Designing a minibinder against an Alistipes lipocalin

The target is a lipocalin family protein, or possibly one domain of it, from an uncultured Alistipes species.

Target sequence: MKKLLFFAAALFAAVSFSACSDDDNFDAGSIVGTWQYVREVGYEISHGEREDYDETINHQMLYTFNENGSGKLSEYGSDDNTFTWSMSGGNQLTISFTDEIDRARTYTIVKLTSSEMQLFYHIKALDEHGREFEQKFTMYFTR

Starting minibinder, 92 residues: SPHRFRIIQADIPADSLDELIDLLIEKLRIEDIQSIDVEEKEDADGNIVYVIRMRGYNARTGELFEYTVYAKPEEGDDGIIYKVQIIIEAAQ

Folding the sequences together gives this model.
């Protein structure tokens, strides 16, 4: 007997602003619209080796969030990638790309204004030898 | 994108390791499988862990990836549930 396969990535982002009394709860209506992805800052660890980065997005890369929970990523030179999105916990945003069920990610919203959005992502894993895999970064958007 | 790998964690019901592998290939959309290796190992507590290494092409992008799956079988109410961790990396 097969259960419905819940293959959505249960991305366990570690949220690290517990030292600040940040009580912002973000309204989903504030996300609706089109955002230009402009910068990503963070690090990755693979096989225990760390790489830091600060990448500027120098081409059109647009995230559109529709009120009905659908959305799309539009990138210059590429076909659009459709996704679904939802909010939970007042500050968590899950984005699930419909072309690949395993690409769901849950972000922490760390900033959301009329013109700026910042999404934080953090995940850790260990291999069978105890070596680290880790991704920790912030995505920066404007509109 | 600077991302060199992806980590996926999930609980996957399957009747056998072979069924789990079939489900992973389908859901990760792996095509033109180049290799599949399966090892049985133990974690630090002596529990069985399967290490499944697959090399194949992603159907959406045509890129060659290596998939390292750590699968721990656990008994659930309706049979086996595999707690999986999947690391996906571009092949060299």
């Amino acid at each position: 007997m097969k259960k419905l396969l819940f293959f959505a990535a249960a991305l366990f982002a570690a949220v690290s602003f517990s030292a600040c009394s940040d009580d912002d709860n973000f309204d989903a209506g504030s996300i609706v619209g089109t955002w230009q992805y402009v910068r990503e800052v963070g690090y990755e660890i693979s096989h225990g080796e760390r790489e830091d980065y600060d990448e500027t997005i120098n081409h059109q890369m647009l995230y559109t969030f529709n009120e009905n929970g659908s959305g799309k990523l539009s990138e210059y030179g590429s076909d659009d990638n459709t996704f679904t999105w939802s909010m939970s916990g007042g500050n968590q945003l899950t984005i699930s790309f419909t072309d690949e069920i395993d690409r769901a990610r849950t972000y922490t919203i760390v900033k959301l204004t009329s013109s700026e959005m910042q999404l934080f992502y953090h995940i850790k894993a260990l291999d069978e030898h105890g070596r680290e895999f880790e991704q920790k970064f912030t995505m920066y958007f404007t509109r | 994108s600077p991302h060199r790998f992806r980590i996926i964690q999930a609980d996957i019901p399957a009747d056998s390791l072979d069924e789990l592998i079939d489900l992973l290939i389908e859901k990760l959309r792996i095509e033109d499988i180049q290799s599949i290796d399966v090892e049985e190992k133990e974690d630090a507590d002596g529990n069985i862990v399967y290490v499944i290494r697959m090399r194949g092409y992603n159907a959406r992008t045509g890129e060659l990836f290596e998939y390292t799956v750590y699968a721990k079988p656990e008994e659930g109410d309706d049979g086996i549930i595999y707690k999986v961790q999947i690391i996906i990396e571009a092949a060299q």

The target's site spans strands carrying acidic residues (E40, E44, E51) and nonpolar ones (I123, A125, F133), loops around D99 to R103 and E128, and a helical region near the N-terminus. All structures are computer models, and effects on binding are predicted from their interfaces rather than measured. Every replacement is in the binder, and each design is compared with the working design, the best so far.

1. What happens when I7A, D15L, R53A and I88V are combined? Binder I7 rests against target I123, A125 and F133, R53 forms a salt bridge with target E128, and D15 and I88 have no stable contacts. The combination is predicted to be very damaging, and no reliable pose emerges. Trimming a nonpolar contact and removing a charge pair are both plausible causes.

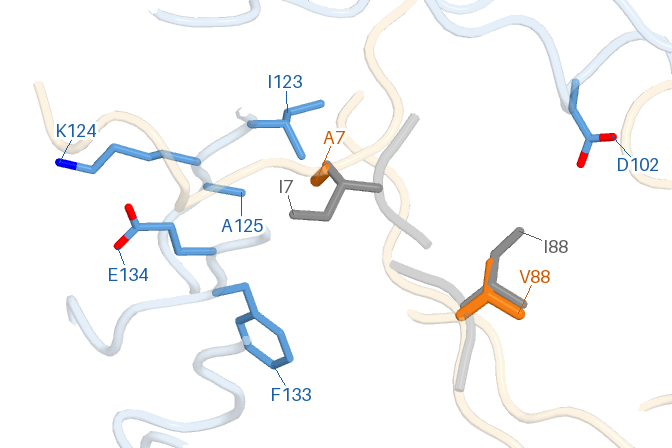
I7A and I88V overlaid on the earlier pose near target I123, A125 and F133, with old side chains gray, new ones orange and target residues blue. Each close-up shows one of several predicted models, with close polar atoms joined by dashes; the text goes by what most predictions agree on, which may be fewer bonds.

2. How does the binder respond to R4Y and Q85F? Its R4 pairs with target E51 and makes a backbone hydrogen bond to E44, while Q85 touches target A125 and hydrogen-bonds to the backbone of L126. The design ranks far worse, with its placement uncertain. Aromatic rings may be poor substitutes for these polar side chains.

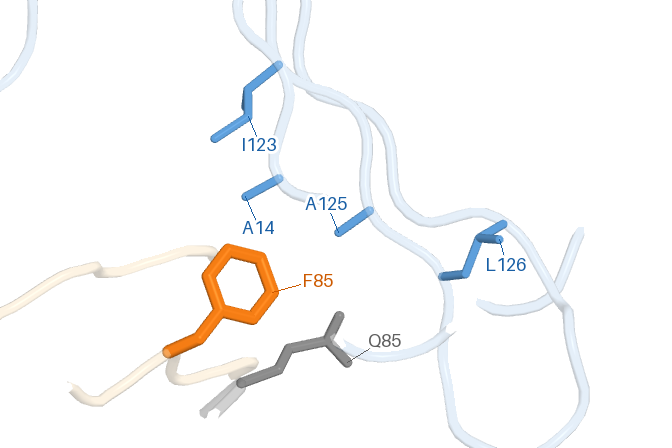
Q85F beside target I123, A125 and L126.

3. What do F5V and R6K do together? Binder F5 lies among target E44 to S46 and F133 to Q135, and R6 sits against the similarly charged target R103. The predicted effect is strongly negative, leaving no dependable model of the complex. Lysine keeps the charge, so the smaller valine is the likelier cause, though neither is tested alone.

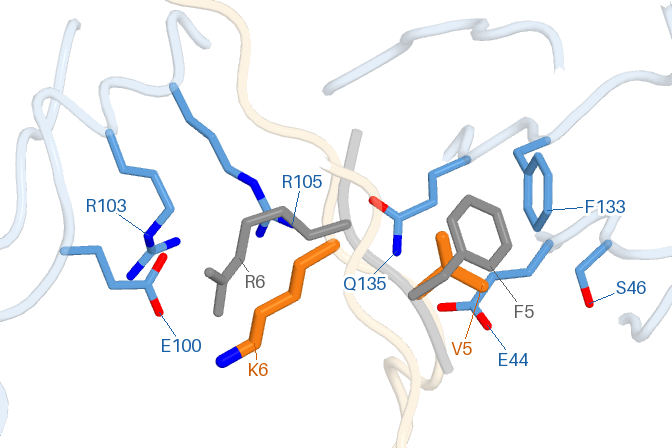
F5V and R6K with target E44, R103, F133 and Q135.

4. What about R4Y by itself, at the residue that pairs with target E51? It ranks worse. In a shifted pose, the tyrosine keeps the backbone bond to target E44 and leans on E51, but cannot form a salt bridge; binder R60 also loses its pairing with target D99. Positive charge probably suits this acidic patch, and the larger drop in design 2 suggests that Q85F adds harm of its own.

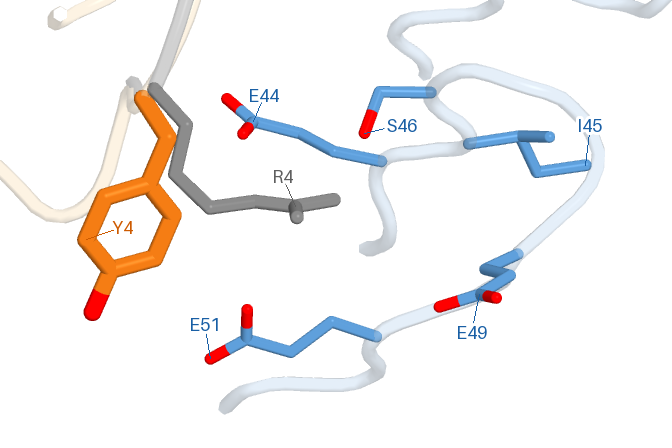
R4Y near target E44, S46 and E51.

5. Where do H3Y, R4K, L24F and R60I lead? Binder H3 hydrogen-bonds to target E40 and touches F137, R4 pairs with target E51, L24 touches target F7, and R60 pairs with target D99 and E100. The modelled interface deteriorates sharply, and no pose can be trusted. Lost polar contacts may be responsible, but the replacements cannot be separated.

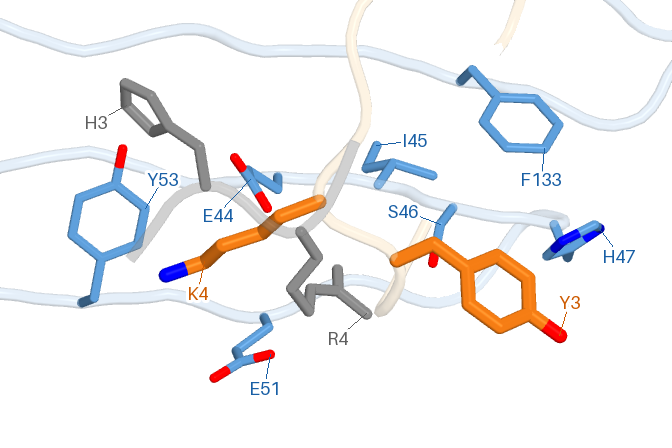
H3Y and R4K overlaid on the earlier pose near target E44, E51 and Y53.

6. How do H3P and Q9L fare? Binder H3 bonds to target E40, and Q9 to the backbone of target K124. The predicted effect is negative. The pose moves, leaving P3 only grazing target E44 and Q135, while L9 rests on target R103 and bonds to it backbone to backbone. Binder P2 also leaves target E40, so weaker anchoring of the binder's first residues may explain the decline.

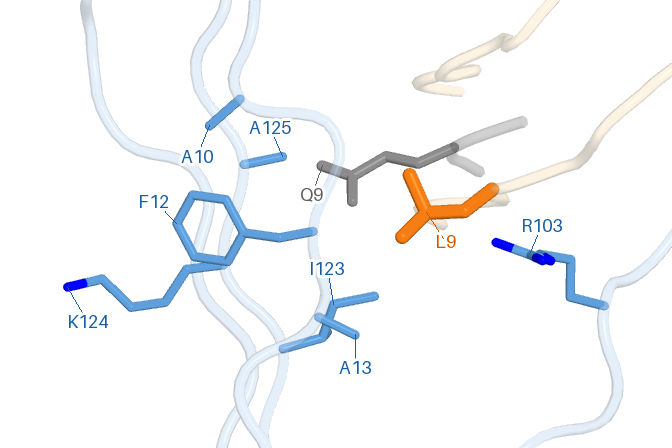
Q9L near target R103, I123 and K124.

7. What follows from F5E, D11N, E19R and I86Y? Binder F5 nestles between target I45 and F133, I86 just brushes target F7, and D11 and E19 have no regular partners. This design ranks far worse. In the altered pose, E5 hydrogen-bonds to target S46 but loses the ring's packing and brings negative charge close to E44. Y86 reaches target A125 to D127, while N11 and R19 stay unengaged. The acid at position 5 is a likely, though unisolated, cause.

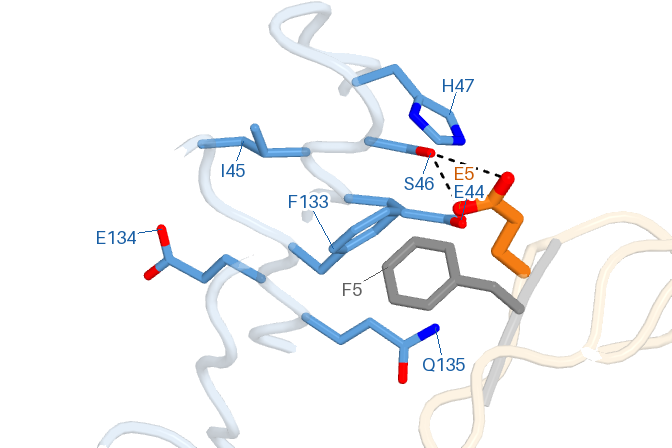
F5E among target E44, S46, F133 and Q135.

8. What is the effect of Y70M, where the binder's tyrosine lies against target D127 and E128? It is predicted to be advantageous, and this becomes the working design. Methionine keeps both contacts and adds target F12. As the pose adjusts, binder I8 meets target I101 and Q9 trades its bond to target K124 for contact with A14, although binder I7 leaves target F133 and K41 loses its salt bridge to target E128. A flexible nonpolar chain may fit between loop and helix more easily than a ring.

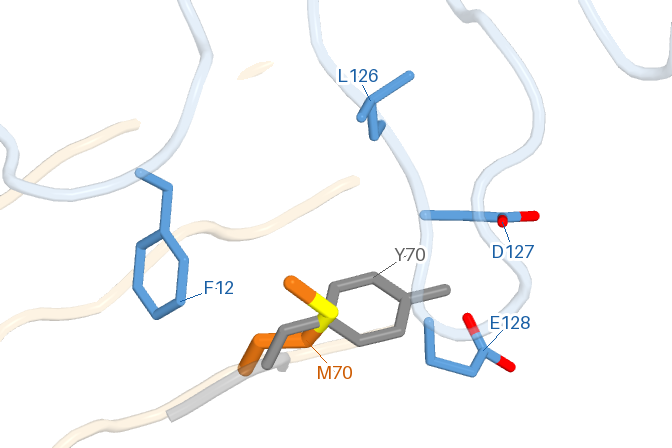
Y70M beside target F12, D127 and E128.

9. Do E19K and E26V matter, given that neither glutamate on the binder's helix has a lasting target contact? They are predicted to be tolerated, with essentially no change, and are not kept. The new residues also stay clear of the target, which probably explains the result despite a shift in pose.

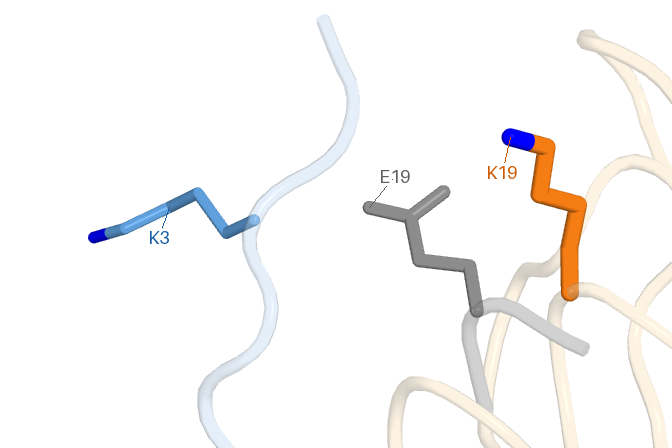
E19K with target K3.

10. What comes of Q9E, D11N, D15E and E26R? Of the original residues, only Q9 has a steady contact, with target A14. The design ranks about the same, so the working design stands. E9 skims target I123 and K124, N11 skims target F6, and the others remain free. Gains and losses elsewhere may cancel: binder I7 recovers target F133, but M70 leaves target F12.

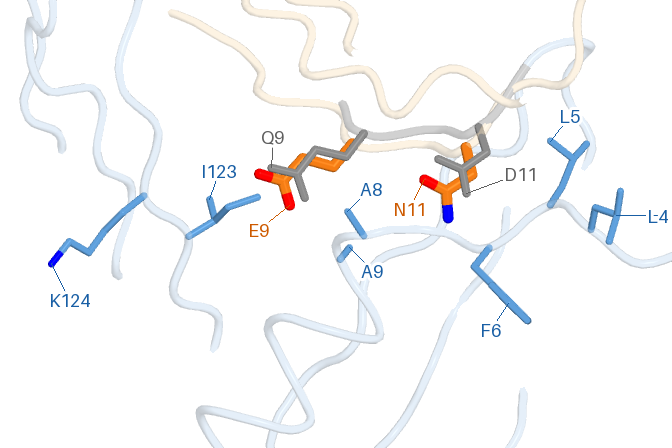
Q9E and D11N near target F6, I123 and K124.

11. How do Q9L, K41R, T68S and I81D compare? Binder Q9 touches target A14, K41 bonds to the backbone of target E128, T68 grazes E128, and I81 has no stable partner. The modelled interface improves, and the whole set is carried forward. L9 contacts target A14 and I123, R41 keeps the bond while adding packing on E128, and binder I7 regains target F133. Contacts at S68 and D81 are unchanged. Extra packing may explain the gain, but no replacement earns the credit alone; Q9L also appears, with a different companion, in the lower-ranked design 6.

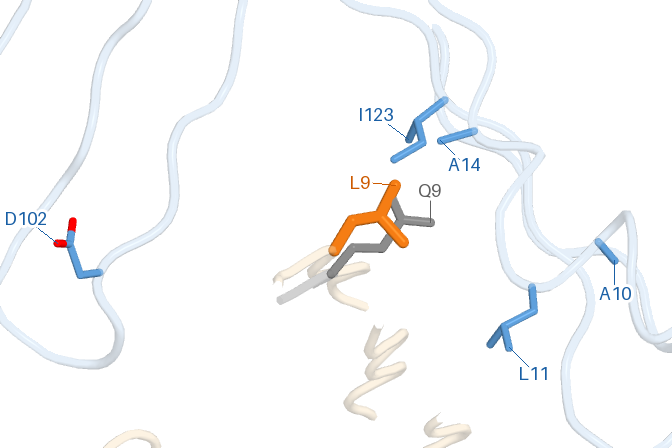
Q9L near target L11, A14 and I123.

12. What do L24I and K83D bring? By now binder L24 has no consistent target contact, and K83 only brushes target L11 and F12. The design ranks better and becomes the working design. I24 stays unengaged, while D83 rests on target F12 and forms a salt bridge with R103. In the new pose, binder L9 makes a backbone bond with target R103, and binder R6 escapes that arginine's like charge to pair with target D102. Complementary charge is a plausible explanation, though K83D is not tested alone.

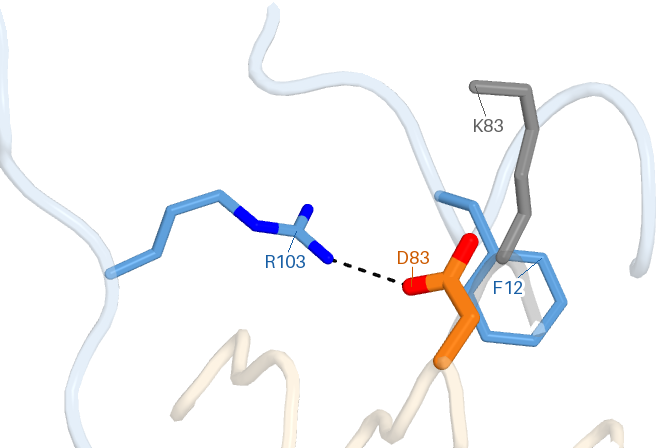
K83D with target F12 and R103.

13. What does A10L change? The binder's alanine touches target I101 and makes a backbone hydrogen bond to R103. The replacement is predicted to be damaging. The pose shifts, L10 holds no steady contact, and binder R6 loses a salt bridge to target E100. A small side chain probably lets this strand approach the target's loop closely.

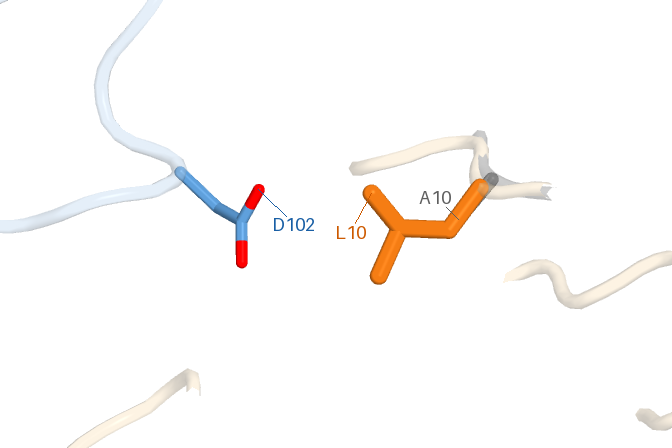
A10L near target D102, with the old binder overlaid on the new pose.

14. How does I86Y behave alone, where the binder's isoleucine barely reaches target I101? The predicted effect is strongly negative, with no credible pose. So slight an original contact does not explain this, although the larger ring might disturb the binder's own packing. I86Y could therefore also have contributed to the drop in design 7.

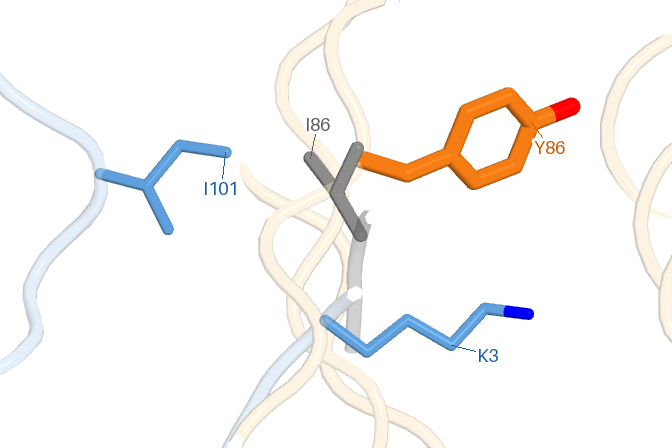
I86Y with target K3 and I101.

15. What results from D43E and Q85E? Binder D43 has no regular partner, while Q85 touches target L11 and bonds to the backbone of L126. The design ranks far worse and cannot be placed with confidence. Glutamate lacks glutamine's hydrogen-bond donor, as does the phenylalanine of design 2, so the amide may matter, though neither design isolates it.

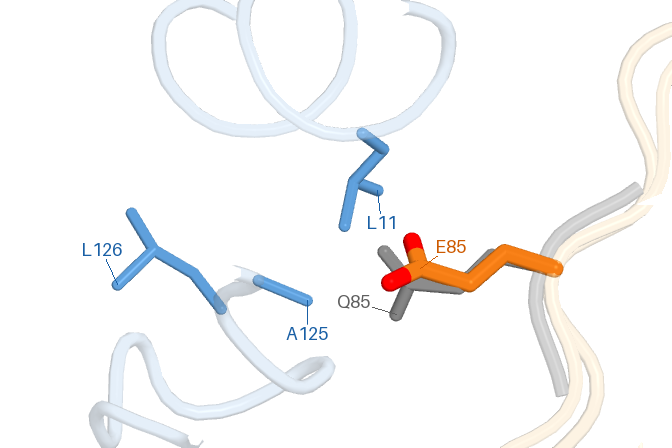
Q85E overlaid on the earlier pose near target L11, A125 and L126.

16. What about D83N with I87Y? Binder D83 touches target F12 and pairs with R103, and I87 lies against target D127 and F133. The modelled interface deteriorates greatly. N83 loses the salt bridge and only grazes F12. Y87 bonds to target S46 and touches H47 and F133, but the pose moves, separating binder F5 from target I45 and binder I7 from target I123. Lost charge, added bulk or both could be responsible.

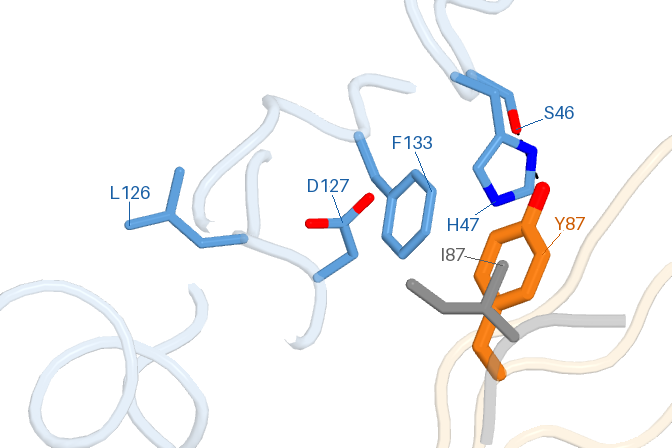
I87Y among target S46, H47, D127 and F133.

17. How do F5E, E42D, D43S and I87T turn out? Binder F5 and I87 both contact target F133, E42 brushes target L4, and D43 has no steady contact. The set is predicted to be severely damaging, and no reliable pose is found. Making both neighbors of F133 more polar probably removes useful packing, in keeping with the other designs that replace F5.

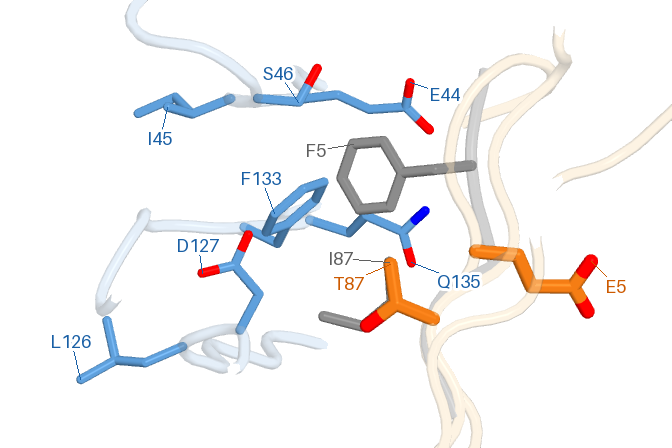
F5E and I87T overlaid on the earlier pose near target E44, I45 and F133.

The best overall is design 12, which carries Q9L, L24I, K41R, T68S, Y70M, I81D and K83D. It ranks far better than the start, and its interface is predicted with confidence.

Final sequence: SPHRFRIILADIPADSLDELIDLIIEKLRIEDIQSIDVEEREDADGNIVYVIRMRGYNARTGELFEYSVMAKPEEGDDGIDYDVQIIIEAAQ

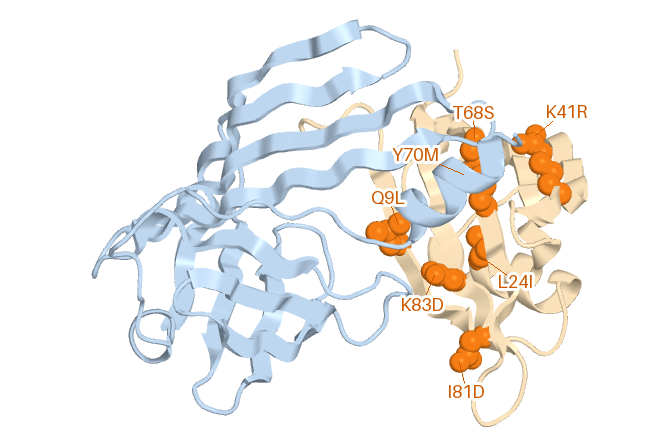
The final complex, with the target pale blue, the binder pale orange and side chains that differ from the start as orange spheres.

The predictions favor a binder with a nonpolar center: phenylalanine at 5 and isoleucines at 7 and 87 around target F133, with leucine at 9 beside target A14 and I123. Single replacements give the clearest evidence, favoring arginine over tyrosine at 4 opposite target E51, a small alanine at 10 beside target I101, methionine over tyrosine at 70, and isoleucine over tyrosine at 86.

Less directly, they favor matched polar partners: binder H3 with target E40, R6 with target E100 and D102, R41 and R53 with target E128, D83 with target R103, and Q85 with the backbone of target L126. Binder positions 19 and 26 appear permissive. The models argue against shrinking or acidifying position 5, adding bulk at 10 or 86, and giving up the amide at 85 or the acid at 83.